# Designing a minibinder against TRM112-like protein

The target is the multifunctional methyltransferase subunit TRM112-like protein, a small eukaryotic partner of several methyltransferases.

Target sequence: MKLLTHNMLTSHVKGVTKGYPLLIKATEVKVNQLDFNPQFVSRMIPKLEWGALVQAAEDLGYRQDLPGELIADYEQNEEFLKKVHRVLLEVEVMEGCLKCPESGREFPITKGIPNMLLNEDDA

Starting binder, 73 residues: QNRLRLVANAYKTDDGYRFELELLDENGNPYGEFYDENGYDLGDFEESFDDEEEFARKMMEAADYILEKALNQ

Computed backbone of the complex, before any changes:
């Protein structure tokens, strides 16, 4: 699971309105190199919840790669955009789970894939 | 701010598994429309799979594709 996906992902659990972000409990993480596209990263940044990305980075051991708050004129800062590209797109959670902070519902991650399947009582 | 949320709803049916994916802006309005290579709606999909792992993989492939399409415009 990429942190871009995590940043935007919510579960439709009945009666849950504060179940974002999902908590990451990783047991295996890998980094896959991808071609850097600064224009894509620049367009993506305003669509993110920055605080959720910083928290996810901290949980995975990448907190030092991101500032706590979004920097000014980041579109002009290739070094910053490369750090965002790495954390957002190249870091992948391979094994572990996602946990809803409100309901406590856990979604297993296996082979990089979160299983978001709900039972009848959650829907 | 134009923060996005991908709302995932995946559940078992009598005939298989179904997922619904909707990309919303911060006001809860739909942000784009997404179709697979065959013209099927990626945001509402039901498959006759026996394999829950394959279903979860397919759902997350659709999610990743939706996000790439929406953000790579």

The site on the target comprises a short strand (L9 to S11), helical residues including L4, T5, M8, F40, R43, M44 and K47, and loops carrying H12, E49 and K111 to L118. The binder lays its first strand along the target's strand and rests its helix alongside.

All structures and changes in binding here are computed, and none is confirmed by measurement. Each candidate is built from, and compared with, the best design so far, called the incumbent.

## 1. L6T/E53Q

At first look, L6T/E53Q is predicted to hurt binding. Binder T6 keeps the strand's backbone hydrogen bonds to target M8 and T10 but loses leucine's packing on M8. In the binder helix, Q53 trades a salt bridge with target K111 for contact with target T110. Either loss could be responsible, and the starting design stays.

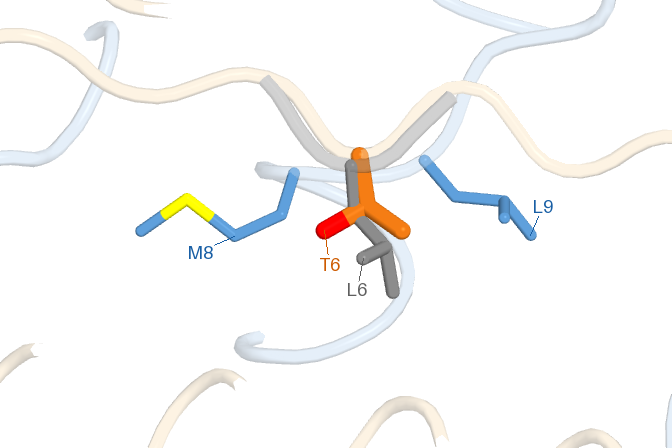
L6T beside target M8 and L9, with the old side chain gray, the new one orange and target residues blue. These views use one predicted model apiece and draw its polar contacts as dashes; only those that persist from model to model count as bonds in the text.

## 2. N72Q

In silico, N72Q should leave affinity about the same. Near the binder's C terminus, N72 packs on target F40 and hydrogen-bonds to target R43, whereas the longer glutamine finds no lasting partner. These contacts appear dispensable, and the replacement is not kept.

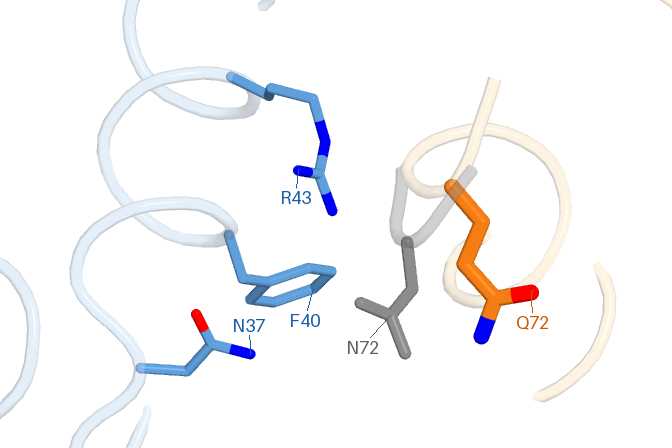
N72Q with target N37, F40 and R43.

## 3. E52L/R57V

The modeled complex suggests that E52L/R57V loosens binding. Binder E52, in the helix, hydrogen-bonds to target N115 and packs on target L117. Leucine cannot form that bond and hardly reaches either residue. Binder V57 gains packing on target I113, which arginine only grazes, but this apparently fails to compensate. The pair is dropped.

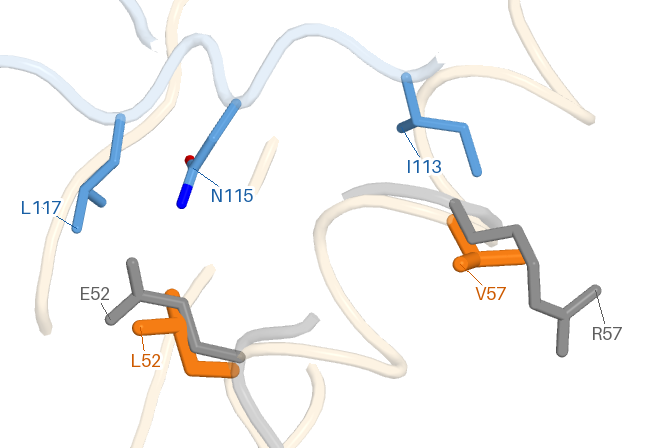
E52L/R57V with target I113, N115 and L117.

## 4. A10D

Against the target, A10D is predicted to perform on par with the incumbent. This binder strand residue keeps its backbone hydrogen bond to target L118 while its packing shifts from target L117 to M116. The tolerance may reflect a contact made mainly through the backbone. Alanine stays.

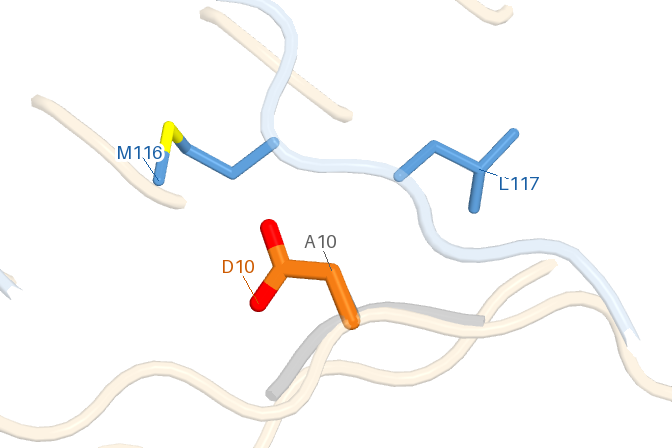
A10D with target M116 and L117.

## 5. L71A

An initial prediction is that L71A helps binding. Near the end of the binder helix, L71 packs on target L4, M8, F40, M44 and K47, while alanine retains only F40. Elsewhere, binder Y31 gains packing on target K47, binder L67 on target L4, and binder N9 bonds to the backbone of target H12. Removing bulk plausibly lets the surrounding interface settle, so a residue with many contacts need not be the best fit. L71A becomes the incumbent.

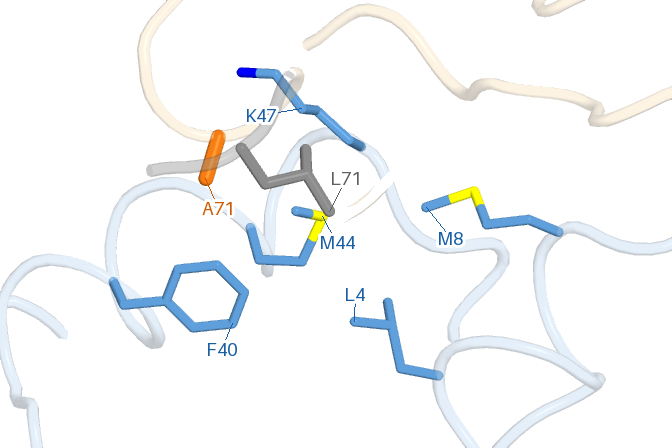
L71A with target L4, M8, F40, M44 and K47.

## 6. L6Y/V7S

By computation, L6Y/V7S should lower affinity sharply. Binder Y6 preserves leucine's contacts with target M8 and T10, and binder S7 replaces packing on target H12 with a hydrogen bond. Farther along the strand, however, binder A8, N9 and A10 lose contacts with target S11, H12 and L117, respectively. A bulky ring or serine's weaker strand preference could disturb the pairing, but the effects cannot be separated. Neither is kept.

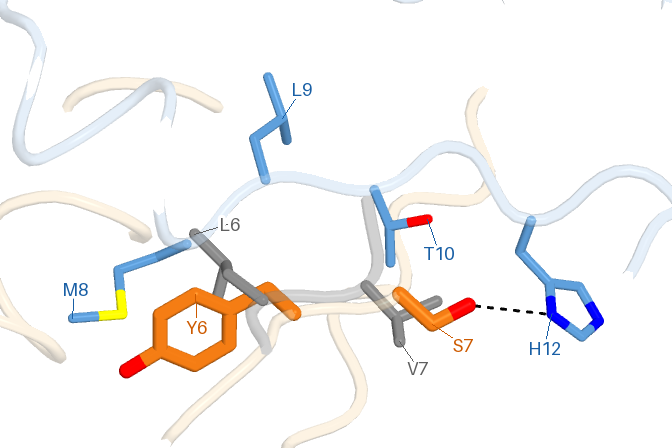
L6Y/V7S with target M8, L9, T10 and H12.

## 7. A70N

The model indicates that A70N weakens binding. Binder A70, in the helix, only brushes target K47. Asparagine brings a backbone hydrogen bond to that lysine, but binder Y31 and L67 lose their packing on target K47 and L4. The new bond may come at the expense of a better fit, and alanine stays.

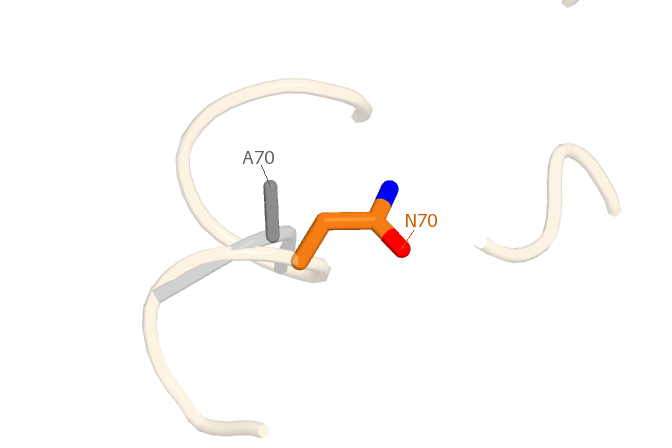
A70N, with no target residue near enough to be drawn.

## 8. L67N

The L67N variant is predicted to perform far worse than the incumbent. Leucine in the binder helix packs on target L4, T5 and M8. With asparagine, the complex has no reliable pose from which to read contacts. A polar amide probably suits this largely nonpolar patch poorly, and it is rejected.

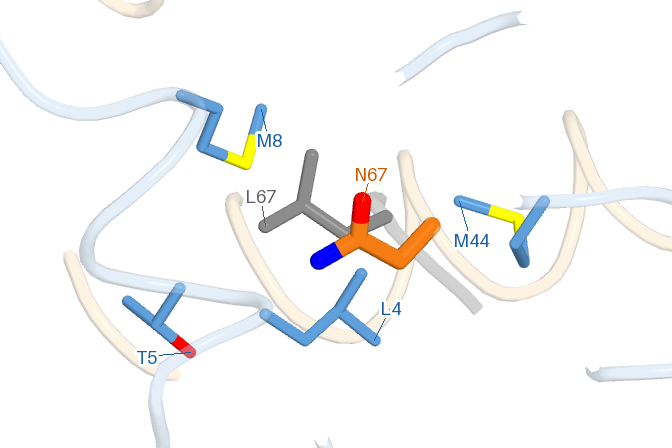
L67N with target L4, T5, M8 and M44.

## 9. L67V/A71T

On a first pass, L67V/A71T is predicted to help binding. Binder V67 remains hydrophobic and still covers target L4, T5 and M8. Binder T71 extends alanine's contact with target F40 to R43 and M44, adding a backbone hydrogen bond to R43. Binder E68 gains a salt bridge with target K2, and binder Y31 a hydrogen bond to target K47, while the strand's contacts around target H12 rearrange.

Compact side chains seem to fill this surface without crowding it, although neither replacement can be credited alone. Both are carried into the new incumbent.

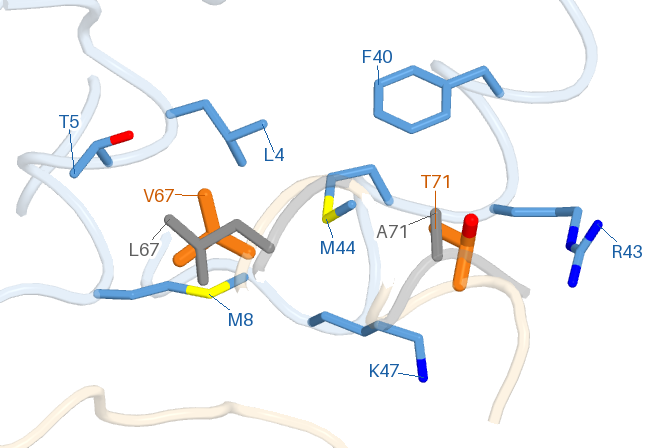
L67V/A71T with target L4, T5, M8, F40, R43, M44 and K47.

## 10. N9R/A62T

In silico, N9R/A62T should make little difference to affinity. Arginine in the binder strand packs on target H12 as asparagine does, and binder helix position 62 has no persistent target contact in either form. The incumbent stands.

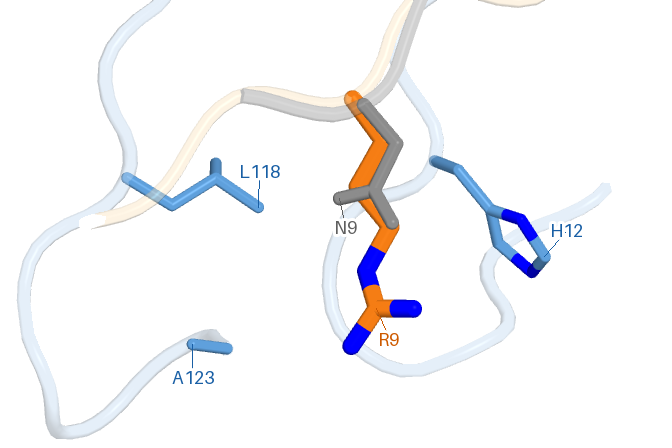
N9R with target H12, L118 and A123.

## 11. T71Y

The modeled complex suggests that T71Y loosens binding. Tyrosine gives up threonine's contacts with target R43, spreads over target L4, M8, F40, M44, K47 and L48, and bonds to the backbone of target L4. Meanwhile, the binder's own L4 loses both its packing and its backbone bond with target K47. As with leucine at position 71, bulk seems to compete with neighboring contacts. Threonine stays.

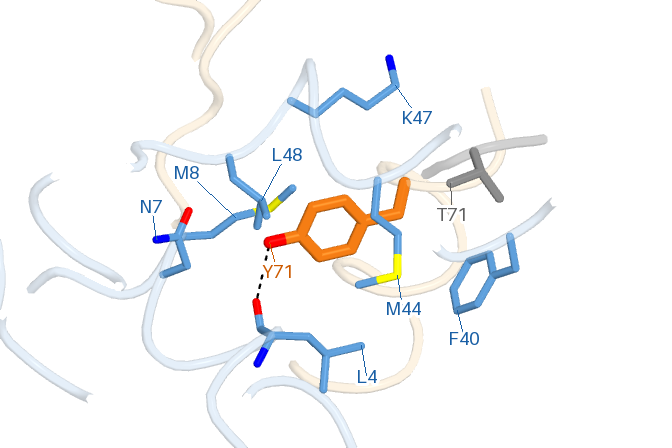
T71Y with target L4, N7, M8, F40, M44, K47 and L48.

## 12. K69L

Against the target, K69L is expected to perform worse than the incumbent. Neither side chain at this binder helix position makes lasting target contact, so direct interactions do not explain the result. Binder V67 loses target T5 and binder E68 loses its salt bridge with target K2, hinting at a shift of the helix. Lysine stays.

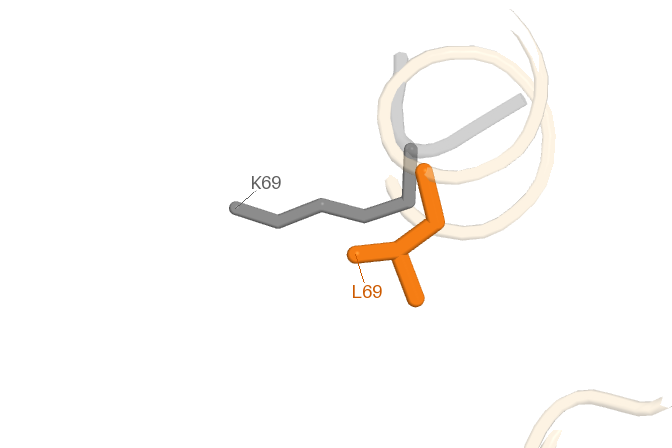
K69L, with no target residue close enough to appear.

## 13. L4N

At first look, L4N is predicted to hurt binding badly. Just before the first strand, binder L4 packs on target M8 and K47 and bonds to the K47 backbone. Asparagine merely grazes M8. Binder R3 also loses its salt bridge with target E49, and the strand loses hydrogen bonds to target T10 and H12. Leucine probably anchors this whole segment, and it is retained.

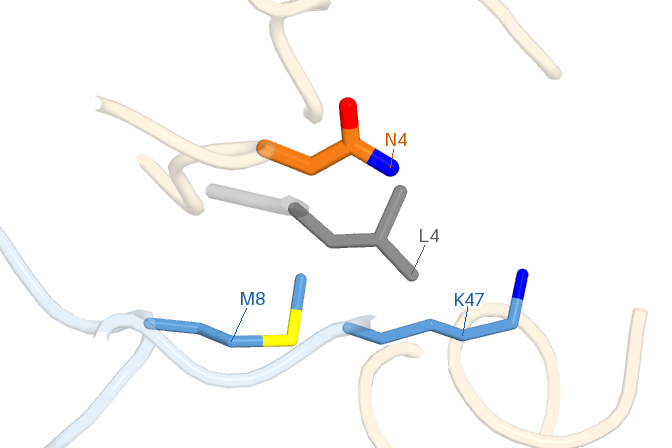
L4N with target M8 and K47.

## 14. A8Y

By computation, A8Y should lower affinity. Binder A8 pairs through its backbone with target T10 and H12. Tyrosine packs on target L9, T10, S11, M116 and L118, but those backbone bonds disappear. The ring likely pushes the strands out of close alignment, and alanine stays.

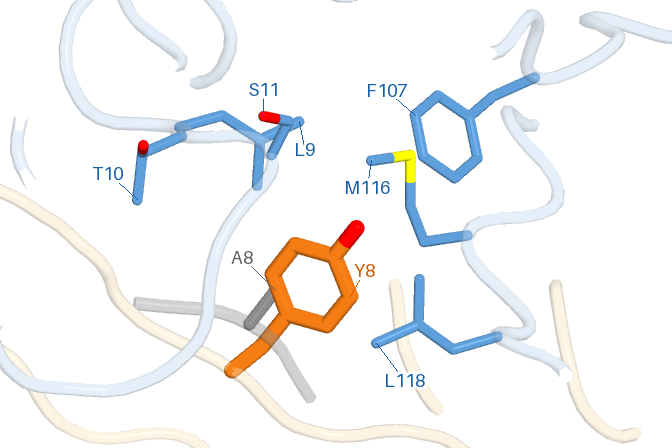
A8Y with target L9, T10, S11, F107, M116 and L118.

## 15. R3F/M60Y

The model indicates that R3F/M60Y weakens binding. In the binder's opening loop, F3 still packs on target L48 and E49 but cannot form arginine's salt bridge with E49, and binder R5 loses its bridge there too. In the helix, binder Y60 keeps methionine's packing on target I113 and P114 and also reaches target M1, K2 and T5. Lost charge pairing is a plausible cause, although tyrosine's bulk may contribute. Both are dropped.

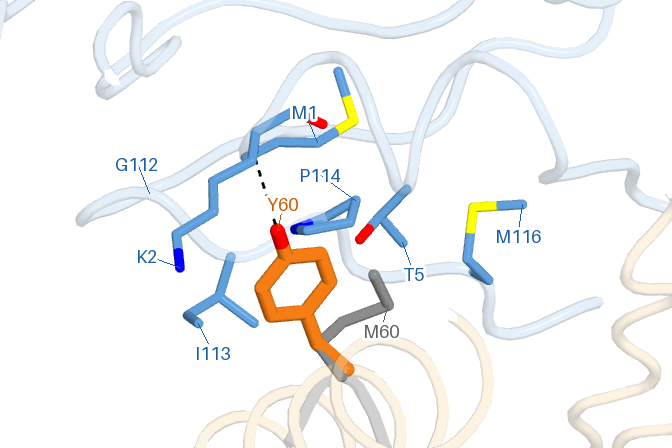
M60Y with target M1, K2, T5, G112, I113, P114 and M116.

## 16. Y17E/Y31N

The Y17E/Y31N variant is predicted to perform far worse than the incumbent. Binder Y17, on the second strand, packs on target L117, and binder Y31, in a loop, hydrogen-bonds to target K47. The variant yields no dependable pose. Losing the rings could harm the interface, the binder's fold or both, and the tyrosines stay.

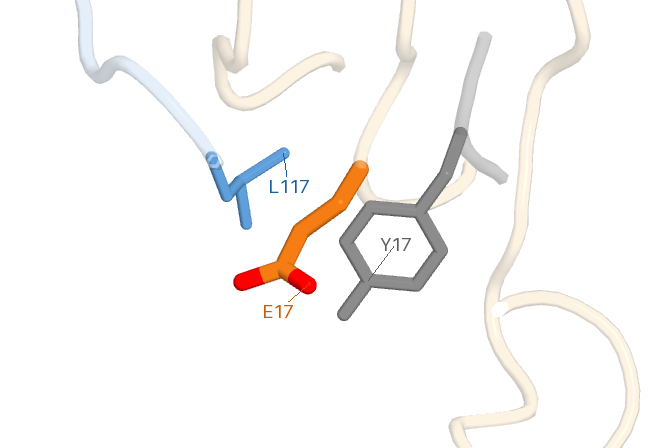
Y17E laid onto the earlier design's pose, with target L117.

## What the target wants from a binder

The best design is candidate 9, which differs from the start by L67V/L71T and is predicted to bind far better, with a confidently modeled interface.

Final sequence: QNRLRLVANAYKTDDGYRFELELLDENGNPYGEFYDENGYDLGDFEESFDDEEEFARKMMEAADYIVEKATNQ

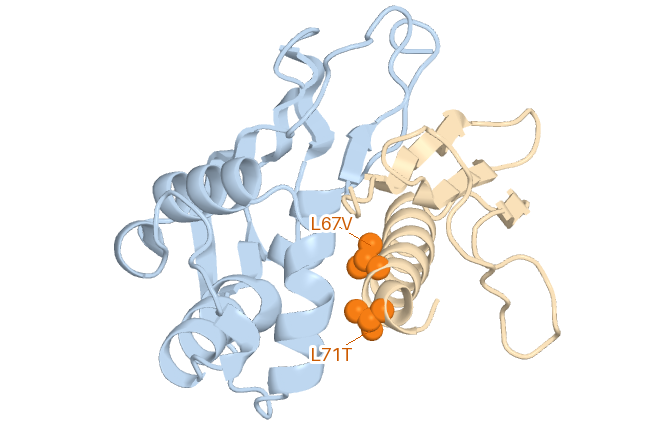
The final complex, with the target pale blue, the binder pale orange and the side chains that differ from the start as orange spheres.

The predictions favor a binder strand closely paired with target M8 to H12, with a hydrophobic anchor at binder position 4 and a small residue at 8. On the binder helix, they favor a nonpolar side chain at 67 against target L4, T5 and M8, and a compact one at 71 against target F40, R43 and M44. Binder A70 and K69 are best left in place.

With less certainty, because these residues change only in pairs, they favor keeping binder L6 and V7, the tyrosines at 17 and 31, and the charged R3, E52 and E53 facing target E49, N115 and K111, respectively. Binder positions 9, 10, 62 and 72 appear to tolerate the replacements tried.

The predictions disfavor polar amides at binder positions 4 and 67, and large rings at 8 and 71, where added packing comes with the loss of backbone hydrogen bonds.